Substitutions in a nanobody against a bacterial putative nucleotidyltransferase

The target, a putative nucleotidyltransferase: MLSKKLQGEIVNRIVDAIHPLKIILFGSYAYGNPAPDSDIDLVVVTETALPKRQTSVALWNLLGSIPLPKDIIVASREEFDFYSQEAGSVMRTANEKGVVIYAR

The starting nanobody, numbered sequentially like the target: QVQLQESGGGLVQAGGSLRLSCAASGSTSSIIIDGWYRQAPGKEREFVAAITSGGLILYADSVKGRFTISRDNAKNTVYLQMNSLKPEDTAVYYCAVELKSPEGSLYWGQGTQVTVSS

A model of the two together, with the target as the first chain:
């Protein structure tokens, strides 16, 4: 589990930057036993399609002062809805097992 | 509700420049993202550029370094300065805005044609 203060800081920075529809925490910090070097795994869902790589890098840079490794996946609502039905996909795992840490 | 009016499209030779404008009217104080998208014949609509109310600016790889997005908040107008235009930039360009709301609210302009001749 992330501390509530750290989670709030992550949420506030992402929300202030791109105003997503929701942010989902998944992986070991959501439903596993995180190791000291475990990634913070996030899905950031937006209304419109934004460029995934450039947006992920921008968000990664916004969180750069947080001294934990991060993996940030950006998806539009349409992409998230489609891939959350796909067996074996990260979107489905995040949708089924992840923790929604922000929704508007 | 928001209404969007694009302008500035047209025919230009390769290497030339155009400046697109998107003027927003109505409930504009809740705009959180201004974006430009384009659609060439037979292709899907693709992302070009966006600017957020938080100041984040994003570009598609294909236009980075050639196009510049900017916003005039006093006029509720977003601009796309398009330099070093190529024939592959030929498309209908759409502005879009997202309003702050619980469910999201996305509005599109009618589109403006940009044609780049070789």
């Amino acid at each position: 589990m992330l501390s509530k203060k750290l989670q709030g800081e992550i949420v506030n920075r992402i929300v202030d930057a791109i105003h997503p529809l929701k942010i989902i925490l998944f992986g070991s910090y959501a439903y596993g036993n995180p190791a000291p070097d475990s990634d913070i795994d996030l899905v950031v869902v937006t209304e419109t399609a934004l460029p995934k790589r450039q947006t992920s890098v921008a968000l990664w840079n916004l969180l750069g002062s947080i001294p934990l490794p991060k993996d940030i996946i950006v998806a539009s609502r349409e992409e998230f809805d489609f891939y959350s039905q796909e067996a074996g996909s990260v979107m489905r795992t995040a949708n089924e097992k992840g923790v929604v840490i922000y929704a508007r | 509700q928001v209404q969007l009016q694009e302008s500035g499209g047209g025919l230009v030779q390769a290497g030339g420049s155009l400046r697109l404008s998107c003027a927003a009217s109505g409930s504009t104080s809740s705009i959180i993202i201004d974006g430009w998208y384009r659609q060439a014949p037979g292709k899907e609509r693709e992302f070009v550029a966006a600017i957020t109310s938080g100041g984040l600016i994003l570009y598609a790889d294909s236009v980075k370094g050639r196009f510049t997005i900017s916003r005039d908040n006093a006029k509720n107008t977003v601009y796309l300065q398009m330099n070093s235009l190529k024939p592959e930039d030929t498309a209908v360009y759409y502005c879009a805005v997202e309003l702050k709301s619980p469910e999201g609210s996305l509005y599109w302009g009618q589109g403006t044609q940009v044609t780049v001749s070789s």

Every structure and binding outcome here is computed, and none has been measured.

The first candidate carries Tyr59→Leu, Leu99→Met and Glu103→Asp. The backbones of nanobody Tyr59 and Glu103 hydrogen-bond to target Gln54 and Arg77, respectively, while Leu99 grazes target Arg104. Applied to the starting design, our initial reference, these substitutions yield a looser predicted binder. Asp103 keeps its bond but Leu59 does not, perhaps because the new side chain shifts the backbone.

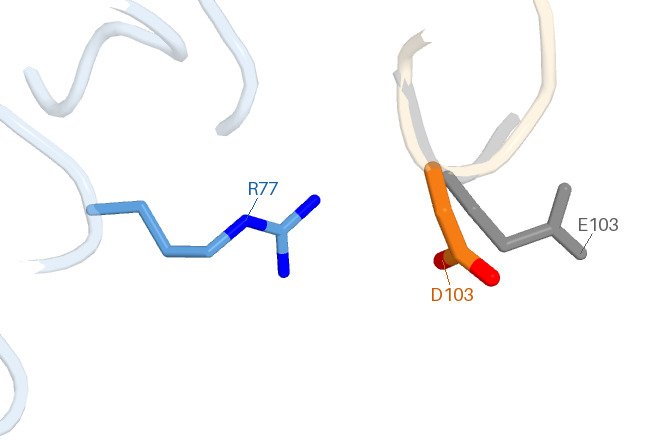
Glu103→Asp beside target Arg77, with the old side chain gray, the new one orange and target residues blue. Throughout, dashed lines are the polar contacts of just the one model drawn; the discussion ignores those that don't recur across predictions.

Next come Leu58→Phe, Glu98→Gln and Pro102→Glu. Leu58 rests against target Leu50, Pro51 and Gln54. Glu98 contacts target Glu47 and forms a salt bridge with target Arg104, which Pro102 brushes. Compared with the reference, the set is predicted to reduce affinity sharply. No reliable complex emerges; neutralizing the salt bridge is one possible cause.

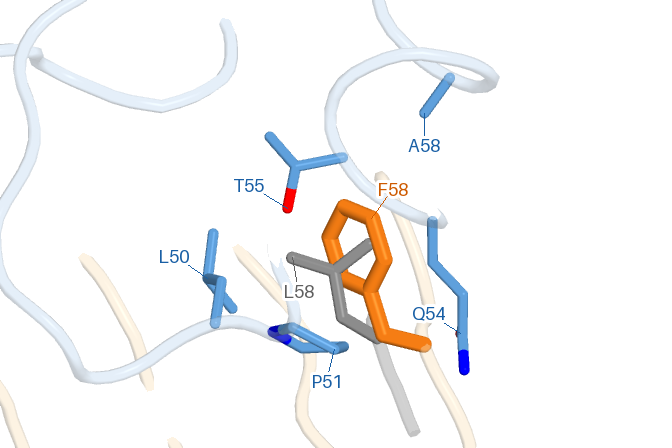
Leu58→Phe with target Leu50, Pro51, Gln54, Thr55 and Ala58.

Leu58→Trp changes the same leucine, alongside Ser101→Ile, where the serine's backbone bonds to target Arg104. With both included, the nanobody is expected to underperform the reference badly. Its placement is uncertain. Tryptophan may be too bulky here, or branched isoleucine may distort CDR3.

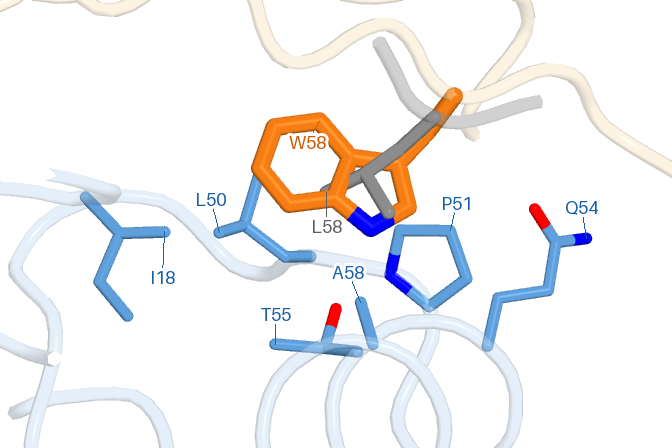
Leu58→Trp amid target Ile18, Leu50, Pro51, Gln54, Thr55 and Ala58.

Leu58→Phe now appears alone, replacing the leucine beside target Leu50, Pro51 and Gln54. It yields a tighter predicted binder and becomes the reference. The ring keeps those neighbors and reaches target Thr55 and Ala58, apparently covering more of the helix, although nanobody Asp61 loses a hydrogen bond to target Gln54. The earlier setback with Phe58 therefore probably involved its companion substitutions.

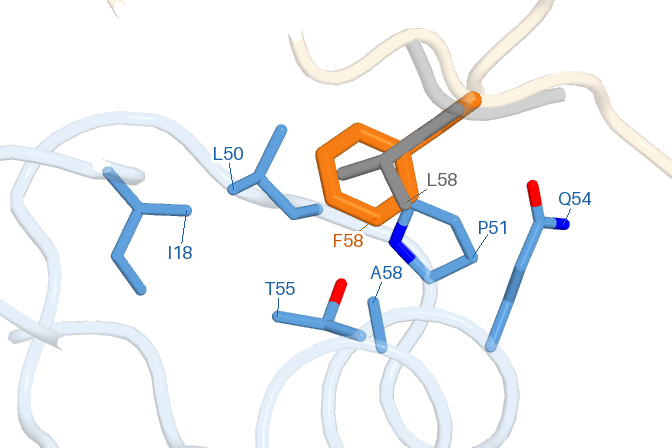
Leu58→Phe among target Ile18, Leu50, Pro51, Gln54, Thr55 and Ala58.

The next candidate combines Ile32→Ala, Thr52→Asp and Phe58→Tyr. Ile32 leans on target His19, Thr52 touches target Ile18 and bonds to the backbone of target Ala17, and Phe58 covers the patch just described. The combination is predicted to reduce affinity greatly, and no dependable pose is found. Burying a charge or a hydroxyl against largely nonpolar surface could be costly.

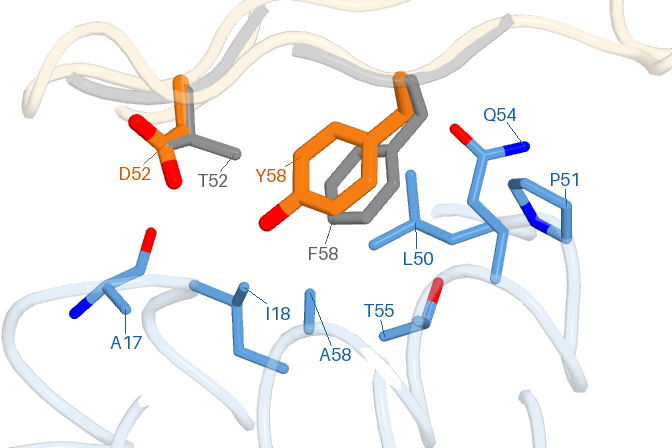
Phe58→Tyr and Thr52→Asp, laid onto the reference pose, near target Ala17, Ile18, Pro51 and Gln54.

Thr28→Ile, Ile32→Val and Lys100→Leu follow. Thr28 has no steady partner, Ile32 meets target His19, and Lys100 skims target Arg104. With these included, the nanobody is expected to outbind the reference, and all are carried forward. Leu100 nestles against target His19 and Arg104, Val32 makes only light contact, and Ile28 stays free. Nanobody Gly54 gains a backbone bond to target Ala17. Removing a positive charge beside an arginine plausibly helps, though no substitution is isolated.

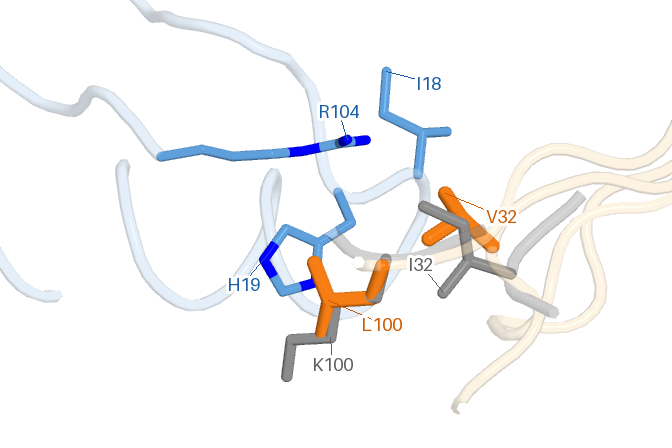
Ile32→Val and Lys100→Leu near target Ile18, His19 and Arg104.

Asp34→Thr and Leu99→Thr alter a residue with no lasting target contact and one that only brushes target Arg104. The pair yields a looser predicted binder. Neither threonine adds a contact, and nanobody Tyr37 and Gly54 lose their bonds to the backbones of target Ala49 and Ala17. The replaced residues may support the binding loops indirectly.

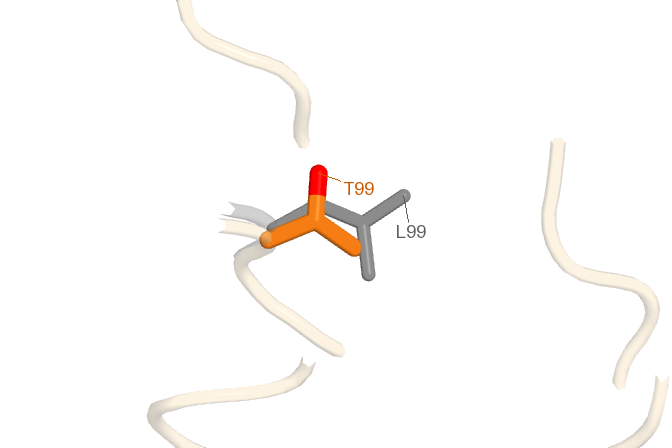
Leu99→Thr, with no target residue close enough to be drawn.

Glu98→Lys is paired with Leu100→Ile. Glu98 touches target Glu47, hydrogen-bonds to target Thr48 and pairs with target Arg104, while Leu100 lies against target His19 and Arg104. These substitutions are predicted to reduce affinity severely. The complex cannot be modelled with confidence, but lysine would plausibly turn attraction to the arginine into repulsion.

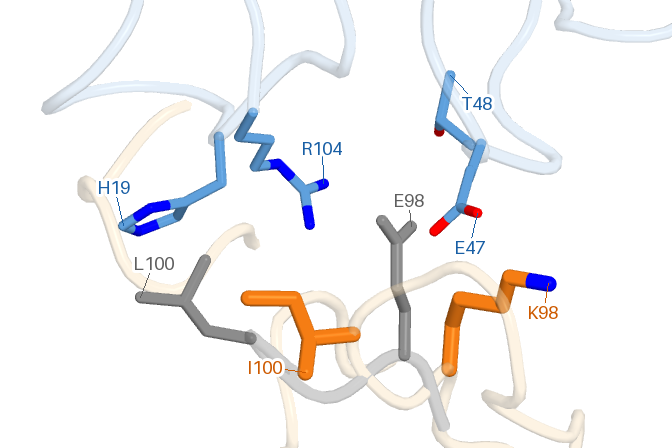
Glu98→Lys and Leu100→Ile with target His19, Glu47, Thr48 and Arg104.

Another candidate joins Leu100→Ile to Gly54→Leu and Leu106→Ile. Gly54 bonds backbone to backbone with target Ala17, and Leu106 touches target Glu47. With this set, the nanobody is expected to trail the reference by a wide margin. Again no trustworthy pose appears. Glycine may permit a turn that leucine resists, though Ile100, shared with the previous candidate, is also suspect.

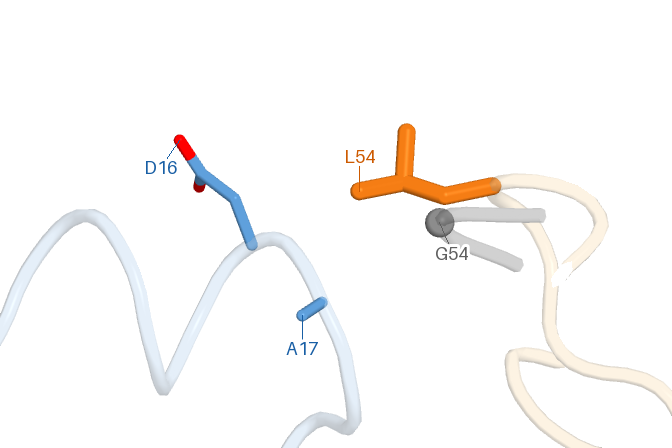
Gly54→Leu next to target Asp16 and Ala17.

Val32→Ala, Tyr59→Ala and Leu106→Pro come next. Val32 lightly touches target Ile18, His19 and Arg104, Tyr59 bonds through its backbone to target Gln54, and Leu106 meets target Glu47. Together they yield a much looser predicted binder. Each position still contacts the target, but nanobody Ile33 leaves target Thr48 and Leu50, and the Gly54 bond disappears. Smaller side chains and a rigid proline may reshape the loops.

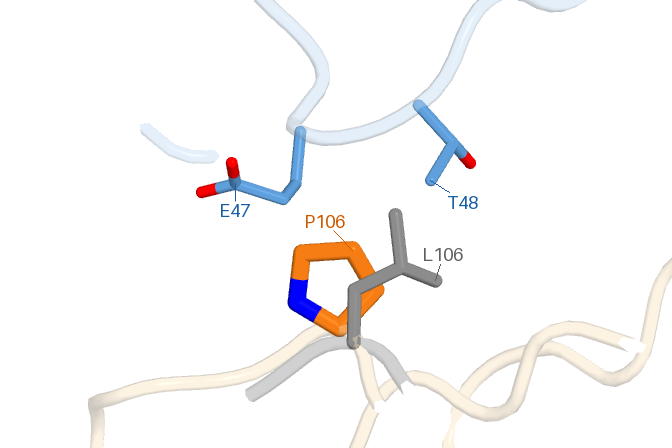
Leu106→Pro beside target Glu47 and Thr48.

Ile33→Val, Gly54→Val and Ser105→Tyr change the isoleucine against target Thr48 and Leu50, the glycine bonded to target Ala17, and a serine without a steady partner. They are predicted to reduce affinity substantially. Val33 only skims target Ile18 and Thr48, Val54 touches target Ala17 without the bond, and Tyr105 finds no partner. Poorer packing and the lost bond probably both matter.

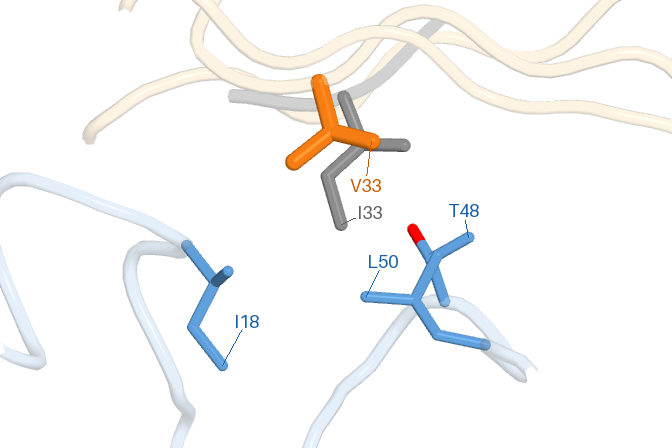
Ile33→Val near target Ile18, Thr48 and Leu50.

Leu106→Val alone shortens the side chain resting on target Glu47. With it, the nanobody is expected to track the reference closely, and Leu106 is retained. Valine only grazes target Glu47 and Thr48, suggesting that close packing here contributes little.

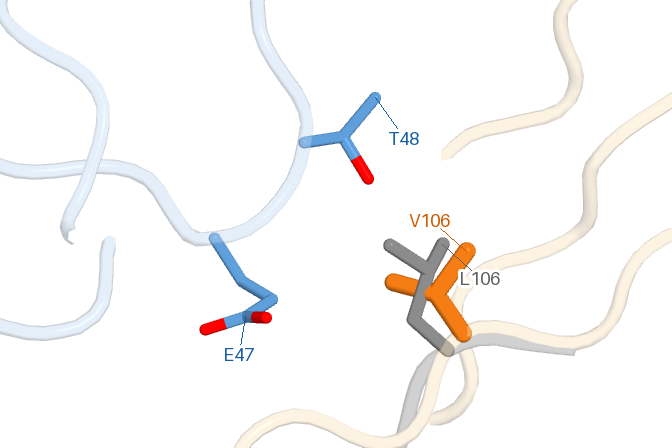
Leu106→Val beside target Glu47 and Thr48.

The following candidate has Gly54→Asn, Leu56→Phe and Ser105→Gly. Gly54 and Leu56 both engage target Ala17, while Ser105 has no regular contact. The result is a far looser predicted binder. Phe56 additionally reaches target Ala58, but Asn54 bonds to the backbone of target Asp16 instead of Ala17, and nanobody Leu100 leaves target His19. Replacing glycine may displace the loops enough to outweigh the added contact.

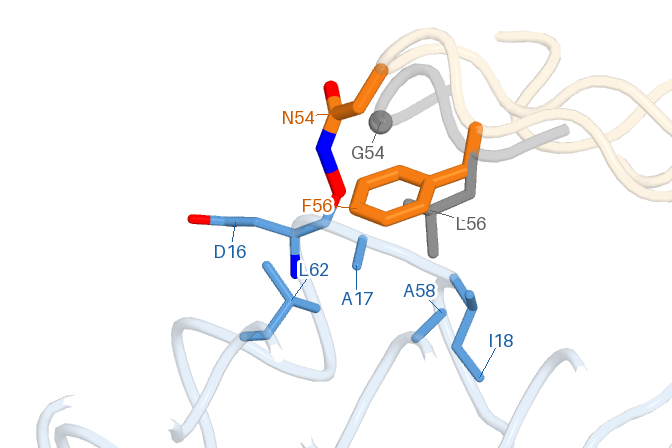
Leu56→Phe and Gly54→Asn with target Asp16, Ala17, Ile18, Ala58 and Leu62.

Ile28→Thr and Phe58→Leu restore starting residues, one away from the target and one where the ring spans target Leu50, Pro51, Gln54, Thr55 and Ala58. The pair is predicted to reduce affinity. Leu58 no longer reaches target Thr55 or Ala58, consistent with the earlier benefit of phenylalanine alone.

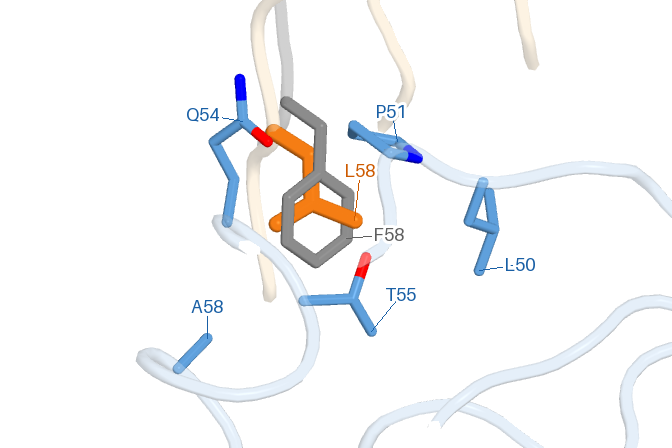
Phe58→Leu with target Leu50, Pro51, Gln54, Thr55 and Ala58.

Leu56→Ile, Tyr59→Asp and Leu106→Ile alter residues that meet target Ala17, Gln54 and Glu47, respectively. With these included, the nanobody is expected to underperform the reference. Those contacts survive, but nanobody Tyr37 and Gly54 lose their hydrogen bonds and Phe58 slips off target Ala58. The local contacts do not reveal which substitution is responsible.

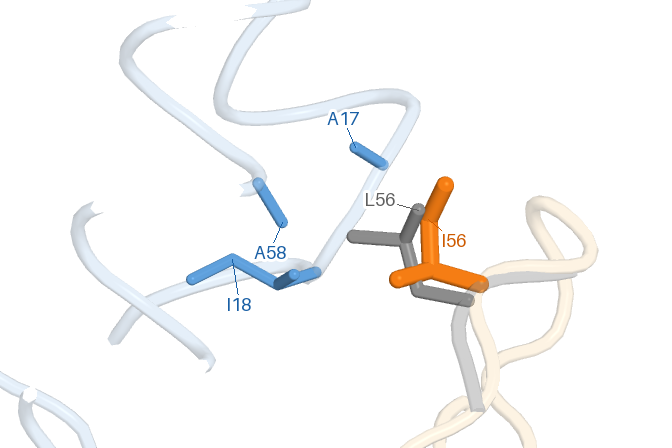
Leu56→Ile near target Ala17, Ile18 and Ala58.

Leu56→Trp and Pro102→Arg replace the leucine touching target Ala17 and a proline now without a steady partner. They yield a tighter predicted binder, which becomes the reference. Trp56 spreads across target Ala17, Ile18, Ala58, Leu59 and Leu62, and Arg102 lies against target Arg104, while nanobody Phe58 gives up target Leu50. Filling the nonpolar groove between helices is the likelier explanation, though neither substitution is tested alone.

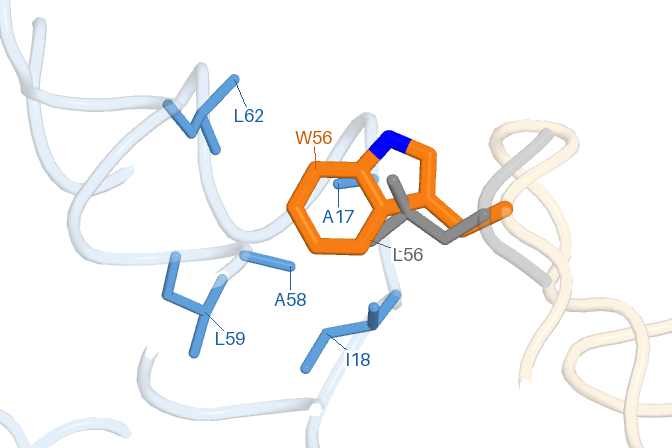
Leu56→Trp amid target Ala17, Ile18, Ala58, Leu59 and Leu62.

This design is the best overall, with a confidently modelled interface and far better predicted binding than the start. It carries Thr28→Ile, Ile32→Val, Leu56→Trp, Leu58→Phe, Lys100→Leu and Pro102→Arg.

Its sequence is: QVQLQESGGGLVQAGGSLRLSCAASGSISSIVIDGWYRQAPGKEREFVAAITSGGWIFYADSVKGRFTISRDNAKNTVYLQMNSLKPEDTAVYYCAVELLSREGSLYWGQGTQVTVSS

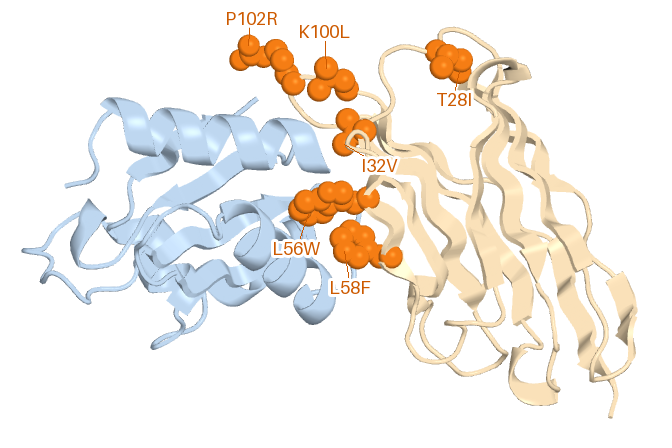
The whole final complex, with the target pale blue, the nanobody pale orange and side chains that differ from the start as orange spheres.

The predictions favor aromatic side chains in the nanobody's CDR2: tryptophan at 56 between the target's helices, and phenylalanine at 58 over target Pro51, Gln54, Thr55 and Ala58. Phe58 has the cleanest evidence. Around target Arg104, they favor a negative charge at nanobody position 98 and leucine at 100, which also reaches target His19. They support keeping nanobody Ile33 against target Thr48 and Leu50, along with the hydrogen bonds that nanobody Tyr37, Thr52 and Gly54 make to the target's backbone. Nanobody position 106 tolerates valine.

The predictions disfavor replacing nanobody Gly54 or Tyr59, removing or reversing the charge of Glu98, and placing aspartate at 52, tyrosine or tryptophan at 58, or isoleucine at 100. These warnings all come from combined substitutions, so each remains tentative on its own.